# Fitting an antibody to a YugN-like protein

This site on a YugN-like family protein from Thermobacillus posed a problem of mixed chemistry. Acidic and basic side chains lay among small hydrophobic patches and exposed backbone, spread over strands, loops and helices. An antibody Fv had to accommodate those charges and find hydrogen-bond partners while still fitting closely.

Target sequence: MIIEQSGLNGMTSDLAHLDESAEKLGFVRWQWEYNRATYDLKLEDRSNGDEYFLRISTRAVEGKLESPDAILSIESVYIGKATFPHGLDYESPIPEPILNTAKQRLNELKTLLS

Starting Fv: VH: QVQLVQSGAEVKKTGSSVKVSCKASGYNFTANPMHWVRQAPGQALEWMGHFSPSSDETKYNDKFKGRVTLTVDRSMSTAYMELSSLRSEDTAMYYCKTIRHLGAYWGQGTMVTVSS VL: DIVMTQSPDSLAVSLGERATINCKSSQSLYYDDDDVYYVTWYQQKPGQPPKLLIYWHDKRASGVPDRFSGSGSGTDFTLTISSLQAEDVAVYYCQNNYVGPYTFGQGTKVEIK

In silico complex, binder last:
């Protein structure tokens, strides 16, 4: 599920500030490339143990992501249900409590990056 | 509503120093590196360096060989560029700029005139 | 340091005609698995600071008219004005945003023929 109206798309920050802000909110950065990173927040439905990941995709605007002064842009925000063994299902419904928690965390991040 | 407001024009003698200020408003000063770019009359833009308030990282263009010092005052959301041992070829318009949310924002420029 | 070399140094184009500005970098400005290049284009009118036109070599900044487009690959990049307007008289600069120092091209002056 893509969260198209997060208010985060096109927002930018340097790497140091984005890492600090995202970590404060429970996100973990995954970086596969020098110019892209994702920030993942795990959300658990405690009623049945289902796991969901709120994922924020970013791309460099300036510099290399090994440098704390590189500038990243948020490109997209999406949430998926964790599947066995390590996939994400973007088509399954997201429980309303999980979606509300995700939206709250996104609003908090938006404030920190404003 | 992002604004970068720079200090006024300066007339300096060779061998002296100049310190230009750039006061930022309307955005999170800490989250965005501040760049300094100069332009001699009728010449190209020249990148001088940047300061990152979030990490205290600085990077300089080696052309200036340690004559440039970039600092910030976070409490005032103000960046400073100091250029020492001034030469006549340092006569230029000096700009601060930042990149925010896929936009670029520039100060109005500070003319520095260096005479012997 | 990355050298950005623009051509031509100046260009005279009739109103409504296409203007083409080239920028060549001394090395490639991309990451291995990406399809964007880290080249920025600025417009500077007399007595004004530069204005952002294009980022990521081909993405138009907000509020920039559709007649402006960026393209290129490898080390060769182009800014195109599809139909020149009177307000497009300016100097245009490319910039390296890949690695510091974030160098500029020498500029291309665009005039009405």
């Amino acid at each position: 599920m893509i969260i198209e109206q997060s208010g985060l798309n096109g927002m930018t920050s340097d790497l140091a500030h984005l890492d600090e802000s995202a970590e404060k909110l429970g996100f973990v950065r995954w970086q596969w490339e020098y110019n892209r990173a994702t920030y993942d927040l795990k959300l658990e439905d405690r009623s049945n143990g289902d796991e969901y990941f709120l994922r924020i995709s970013t791309r460099a605007v300036e510099g290399k992501l090994e440098s704390p002064d590189a500038i990243l842009s948020i490109e997209s925000v999406y949430i998926g249900k964790a599947t066995f063994p390590h996939g994400l299902d973007y088509e399954s419904p997201i429980p309303e409590p999980i979606l509300n928690t995700a939206k709250q965390r996104l609003n908090e991040l938006k404030t920190l990056l404003s | 509503q992002v604004q970068l407001v720079q200090s006024g024009a300066e007339v300096k003698k060779t061998g002296s120093s100049v310190k230009v200020s750039c006061k930022a408003s309307g955005y999170n000063f800490t989250a965005n590196p501040m760049h300094w770019v100069r332009q001699a009359p009728g010449q190209a833009l020249e990148w001088m360096g940047h300061f990152s308030p979030s990490s205290d990282e600085t990077k300089y263009n080696d052309k200036f060989k340690g004559r440039v010092t970039l600092t910030v005052d976070r409490s005032m959301s103000t960046a400073y560029m100091e250029l020492s041992s001034l030469r006549s070829e340092d006569t230029a318009m000096y700009y601060c700029k930042t990149i925010r949310h896929l936009g670029a924002y520039w100060g109005q420029g500070t003319m520095v005139t260096v005479s012997s | 340091d990355i050298v950005m070399t623009q051509s031509p140094d100046s260009l005279a184009v009739s109103l409504g005609e296409r203007a083409t500005i080239n920028c060549k970098s001394s090395q490639s400005l991309y990451y291995d698995d990406d399809d964007v290049y880290y080249v920025t284009w600025y417009q500077q009118k007399p007595g004004q600071p530069p204005k952002l036109l294009i980022y990521w070599h081909d993405k138009r900044a907000s509020g920039v008219p559709d007649r402006f487009s960026g393209s290129g690959s490898g080390t060769d990049f182009t800014l195109t004005i599809s139909s020149l307007q009177a307000e497009d008289v300016a100097v245009y600069y490319c910039q390296n945003n890949y690695v510091g120092p974030y160098t500029f091209g020498q500029g291309t002056k665009v005039e009405i023929k």

All structures and outcomes here were computed, so statements about affinity are predictions with no measurements behind them. Numbering runs sequentially along each chain, and antibody residues are labelled heavy or light. Each step was compared with the template, the best design up to that point.

## Step 1: heavy P33A, light Y31D and light N97S

Predicted affinity fell sharply with these three replacements, and no reliable binding arrangement emerged. Heavy P33 had packed against target D14 and I71, light Y31 against target Y34, N35 and K64, and light N97 had hydrogen-bonded to target E62. Shrinking all three may have removed too much support.

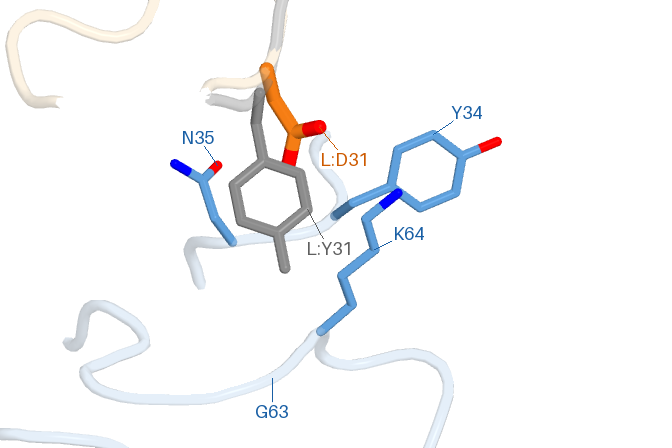
Light Y31D near target Y34, N35, G63 and K64, with the old side chain gray, the new one orange and target residues blue. In every panel, a dashed line is a polar contact in that particular model; a bond that most other predictions lack is treated as absent in the text.

## Step 2: heavy N32H, heavy H101N and light Y31D

This combination was predicted to be beneficial and became the template. In CDR-H1, heavy H32 packed against target T12, which the asparagine had only grazed. Heavy N101 kept the backbone-mediated hydrogen bonds to T12. Light D31 traded aromatic packing for a salt bridge with target K64. The credit could not be divided, but light Y31D was evidently tolerable in this company.

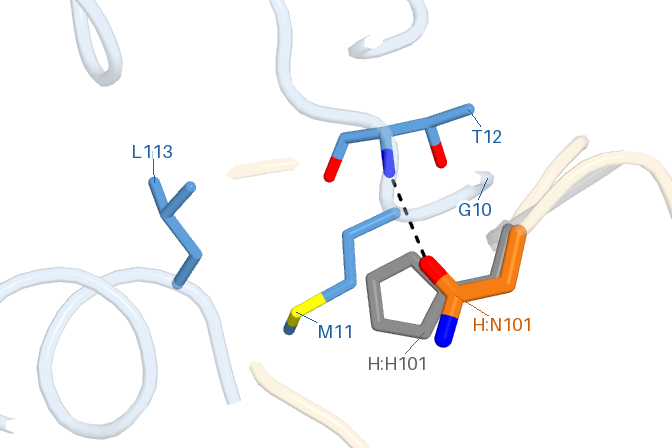
Heavy H101N beside target G10, M11, T12 and L113.

## Step 3: heavy I99N and heavy L102I

The predicted effect of this CDR-H3 pair was strongly negative, leaving the complex uncertain. Heavy I99 had rested on target I71, and heavy L102 on target S73. Asparagine is a poor partner for a hydrophobic side chain, and isoleucine branches closer to the backbone than leucine, so either could have spoiled the fit.

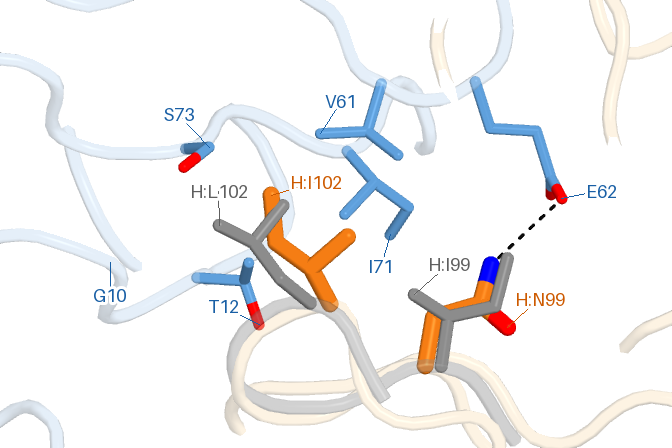
Heavy I99N and L102I among target G10, T12, V61, E62, I71 and S73.

## Step 4: heavy L102K

Predicted affinity was far lower with this single replacement, and the antibody could not be placed with confidence. Lysine may have brought a poorly compensated charge to the strand surface where leucine had met target S73. Together with step 3, this suggested a position with little tolerance for change.

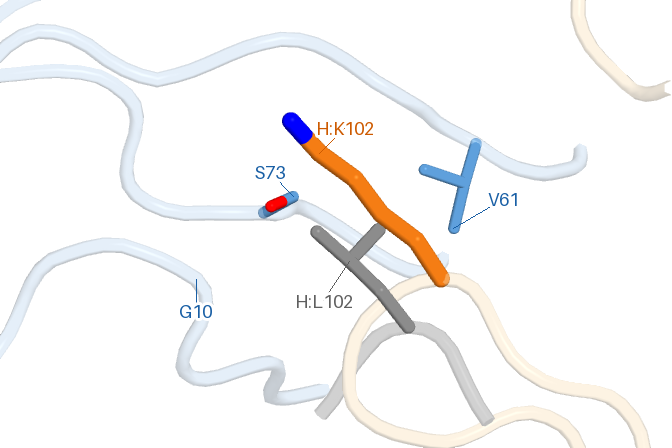
Heavy L102K near target G10, V61 and S73.

## Step 5: light D34N and light Y38G

These CDR-L1 replacements were predicted to be highly deleterious and gave no dependable model of the complex. Light D34 had formed a salt bridge with target R59, while light Y38 had hydrogen-bonded to target N35 and packed on A60. Losing the charge, the ring or both could explain the result.

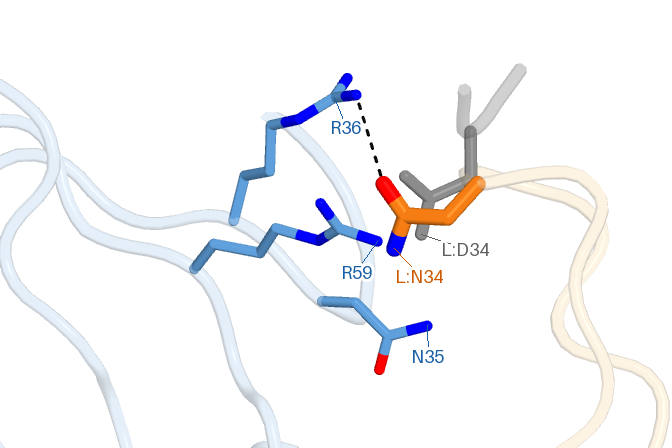
Light D34N beside target N35, R36 and R59.

## Step 6: heavy H35R

The modelled interaction got weaker with arginine here. The histidine's hydrogen bond to target E62 became a salt bridge, which looked attractive in isolation. However, heavy H50 lost its packing on target D69, and heavy I99 its packing on target I71. The longer side chain probably disturbed its neighbours more than the charge pair could repay.

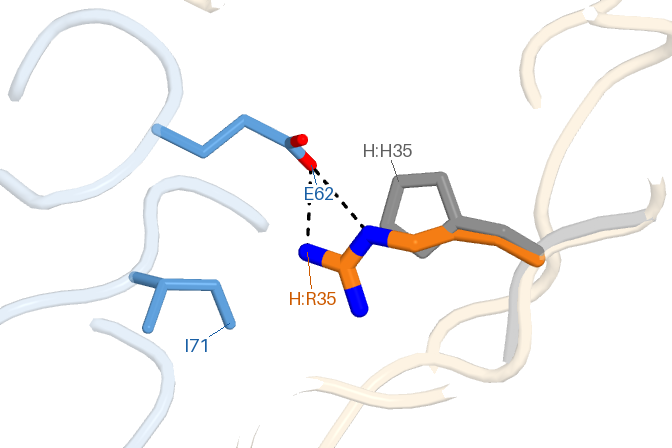
Heavy H35R with target E62 and I71.

## Step 7: heavy T30I

Predicted affinity rose with this replacement, which was carried forward. Threonine had only brushed target D14, and isoleucine did little more against D14 and H17. Nearby, heavy N28 gained a hydrogen bond to the backbone of target L113, and heavy A31 packed on target S13. The benefit may therefore have come indirectly, from better seating of CDR-H1.

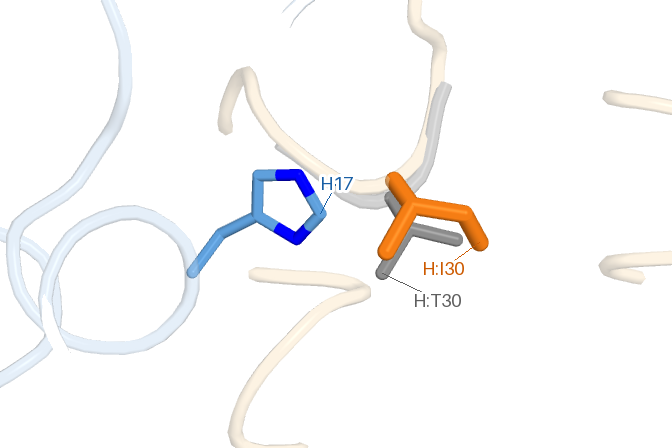
Heavy T30I near target H17.

## Step 8: heavy N28Y, heavy S52K and light Y98L

Predicted affinity dropped steeply for this trio, with no trustworthy bound structure. Heavy N28 had hydrogen-bonded to the backbone of target L112, L113 and S114, heavy S52 to target D14, and light Y98 to target K64. Each replacement altered or removed a hydrogen-bonding group, and none could be blamed separately.

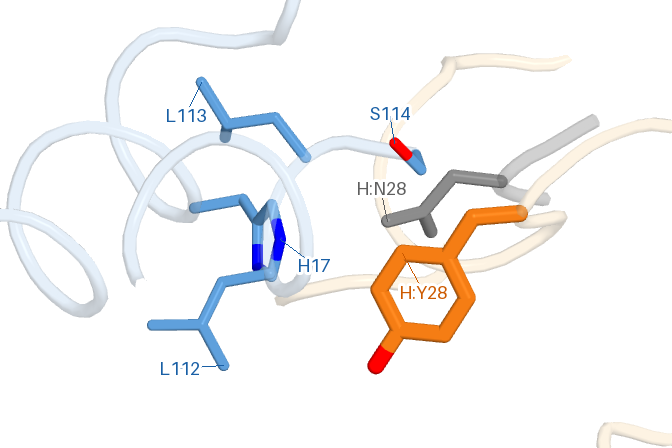
Heavy N28Y beside target H17, L112, L113 and S114.

## Step 9: light V36I

This replacement was predicted to be neutral, and the template kept valine. Both side chains packed against target R59. The extra carbon apparently fitted without finding anything useful to touch.

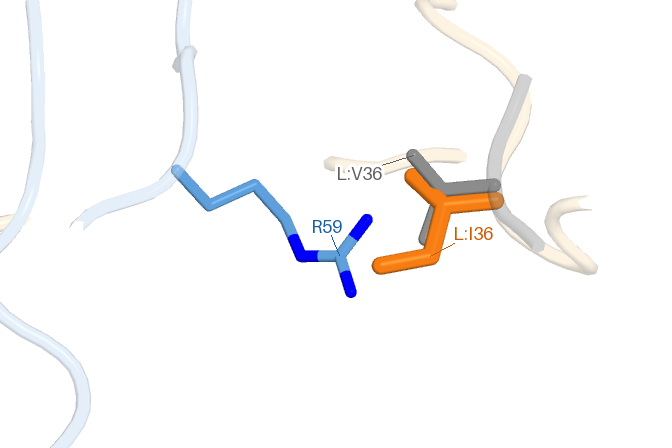
Light V36I against target R59.

## Step 10: heavy N28F

Predicted affinity was lower with phenylalanine at this position. The ring packed on target H17, L113 and S114, but the hydrogen bonds to the target backbone disappeared. A helix end exposes carbonyl groups that an amide can satisfy, and added packing seemingly could not substitute for that.

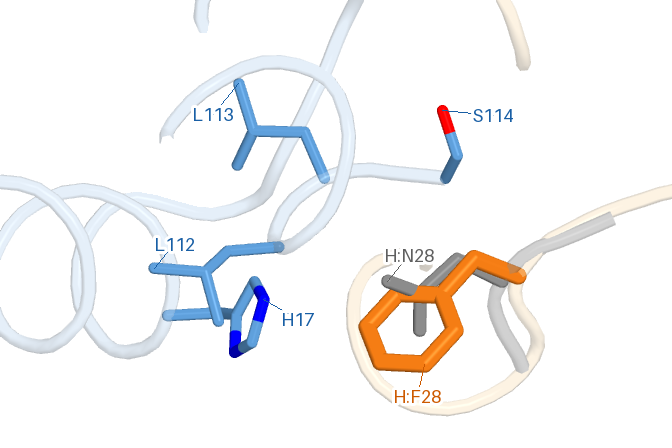
Heavy N28F with target H17, L112, L113 and S114.

## Step 11: heavy H32N, light D58S and light N97S

Together these replacements had a negative predicted effect. Heavy N32 scarcely reached target T12, where histidine had packed and hydrogen-bonded, and heavy N101 also lost contacts. Light S97 kept the backbone bond to target G63 but lost hold of E62. Light position 58 made no lasting target contact either way, leaving the other replacements as likelier causes.

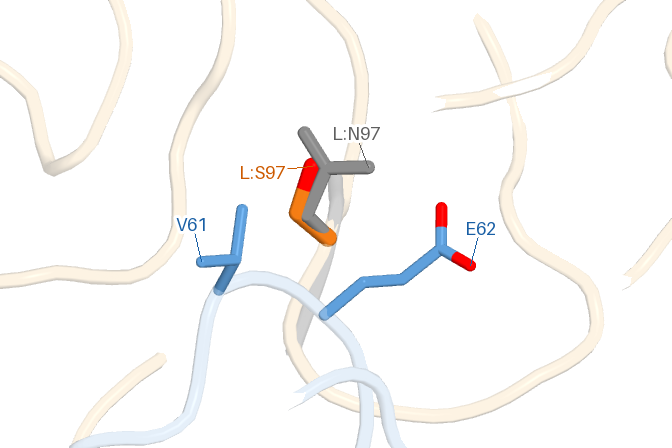
Light N97S near target V61 and E62.

## Step 12: heavy R100V and light Y30N

The modelled interaction got stronger, and this pair entered the template. Heavy position 100 remained at the fringe of target T12, so its contacts explained little. Light N30 hydrogen-bonded to target N35, where tyrosine had made no steady contact. Light D32 gained a bond to the backbone of target Y34, although it also took over light D33's unfavorable proximity to acidic target E33. CDR-L1 may have settled better, but neither replacement was tested alone.

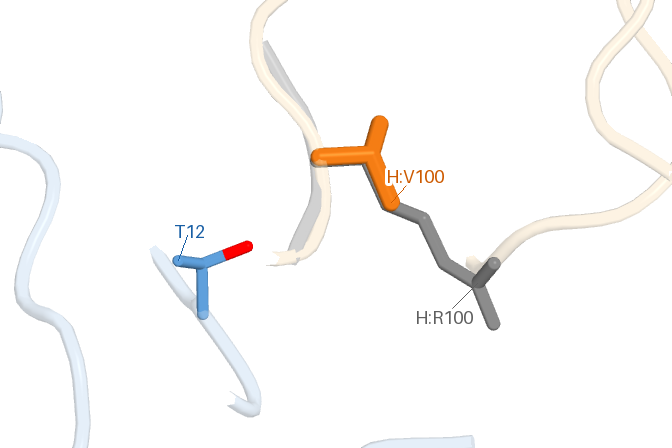
Heavy R100V near target T12.

## Step 13: heavy H32N

On its own, this reversion was predicted to be deleterious. Asparagine still hydrogen-bonded to target T12 but lost the histidine's packing and its bond to the T12 backbone. New contacts elsewhere, including a salt bridge from light D34 to target R36, did not compensate. Histidine probably suited this strand by being both flat and polar.

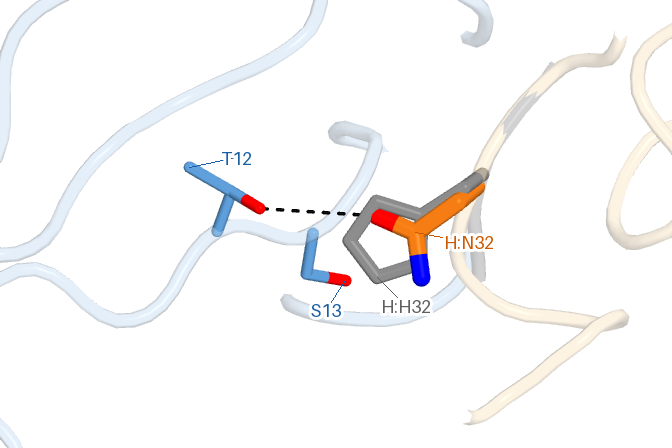
Heavy H32N beside target T12 and S13.

## Step 14: heavy H32L, heavy P33I and light Y38Q

Predicted affinity fell a long way with this set. Heavy L32 packed on target T12, S13 and I71 but lost the hydrogen bonds. Heavy I33 touched the same residues as proline. Light Q38 exchanged contacts with target N35 and R59 for ones with E62 and G63, and heavy I99 lost target I71. The new contacts apparently could not make up for those displaced.

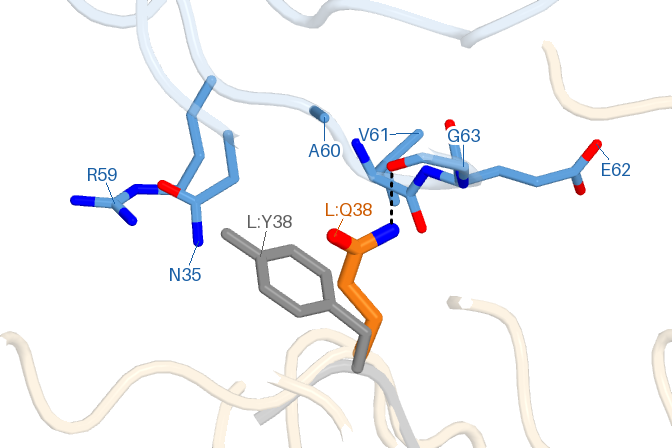
Light Y38Q among target N35, R59, A60, V61, E62 and G63.

## Step 15: heavy A31L, light W56Q and light Y98T

The modelled interaction became much weaker with these replacements. Light Q56 kept the bond to the backbone of target A60 but lacked tryptophan's packing on R59, V61 and S73. Light T98 hardly reached target N35 and K64, which tyrosine had covered. Heavy L31 touched target L113 instead of S13. Losing the aromatic surfaces was a plausible cause, though not an isolated one.

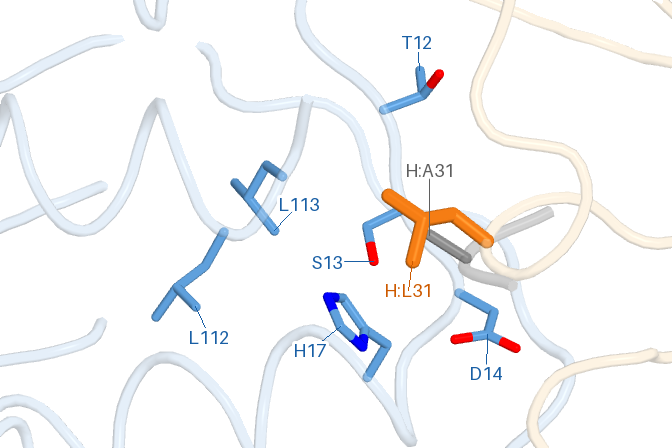
Heavy A31L near target T12, S13, D14, H17, L112 and L113.

## The resulting design

The best design was the template from step 12, carrying heavy T30I, N32H, R100V and H101N with light Y30N and Y31D. Its predicted affinity was far higher than at the start, and its interface was modelled with confidence.

Final Fv: VH: QVQLVQSGAEVKKTGSSVKVSCKASGYNFIAHPMHWVRQAPGQALEWMGHFSPSSDETKYNDKFKGRVTLTVDRSMSTAYMELSSLRSEDTAMYYCKTIVNLGAYWGQGTMVTVSS VL: DIVMTQSPDSLAVSLGERATINCKSSQSLNDDDDDVYYVTWYQQKPGQPPKLLIYWHDKRASGVPDRFSGSGSGTDFTLTISSLQAEDVAVYYCQNNYVGPYTFGQGTKVEIK

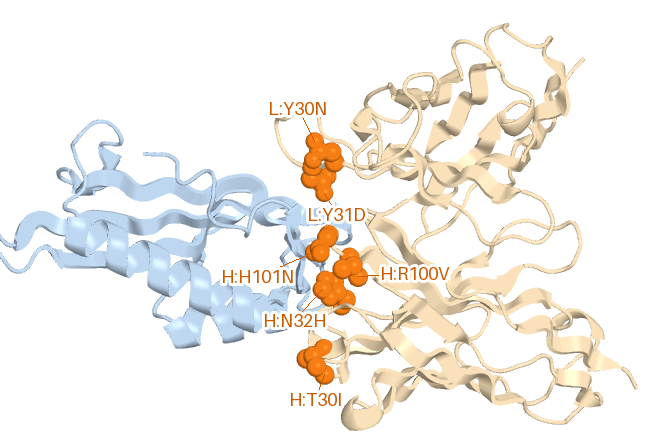
The final complex, with the target pale blue, the antibody pale orange and side chains that differ from the start as orange spheres.

## What this target wants from a binder

The clearest lessons came from single replacements. The predictions favored an amide at heavy 28 for the target's helix end, isoleucine over threonine at heavy 30, and histidine at heavy 32 against target T12. They also preferred histidine to arginine at heavy 35, facing target E62, and leucine to lysine at heavy 102, over target S73.

Other preferences rested on combined replacements or modelled contacts and were less certain. The favored design kept heavy P33 and I99 on target I71, aromatic rings at light 38, 56 and 98, and amides at light 30, light 97 and heavy 101. Light D31 and D34 paired with target K64 and R59, while heavy S52, S54, H50 and K59 served target D14 and D69.

The predictions argued against trading backbone hydrogen bonds for hydrophobic bulk, stripping away those aromatic rings, or adding long cationic side chains at close-fitting positions, even opposite an acid.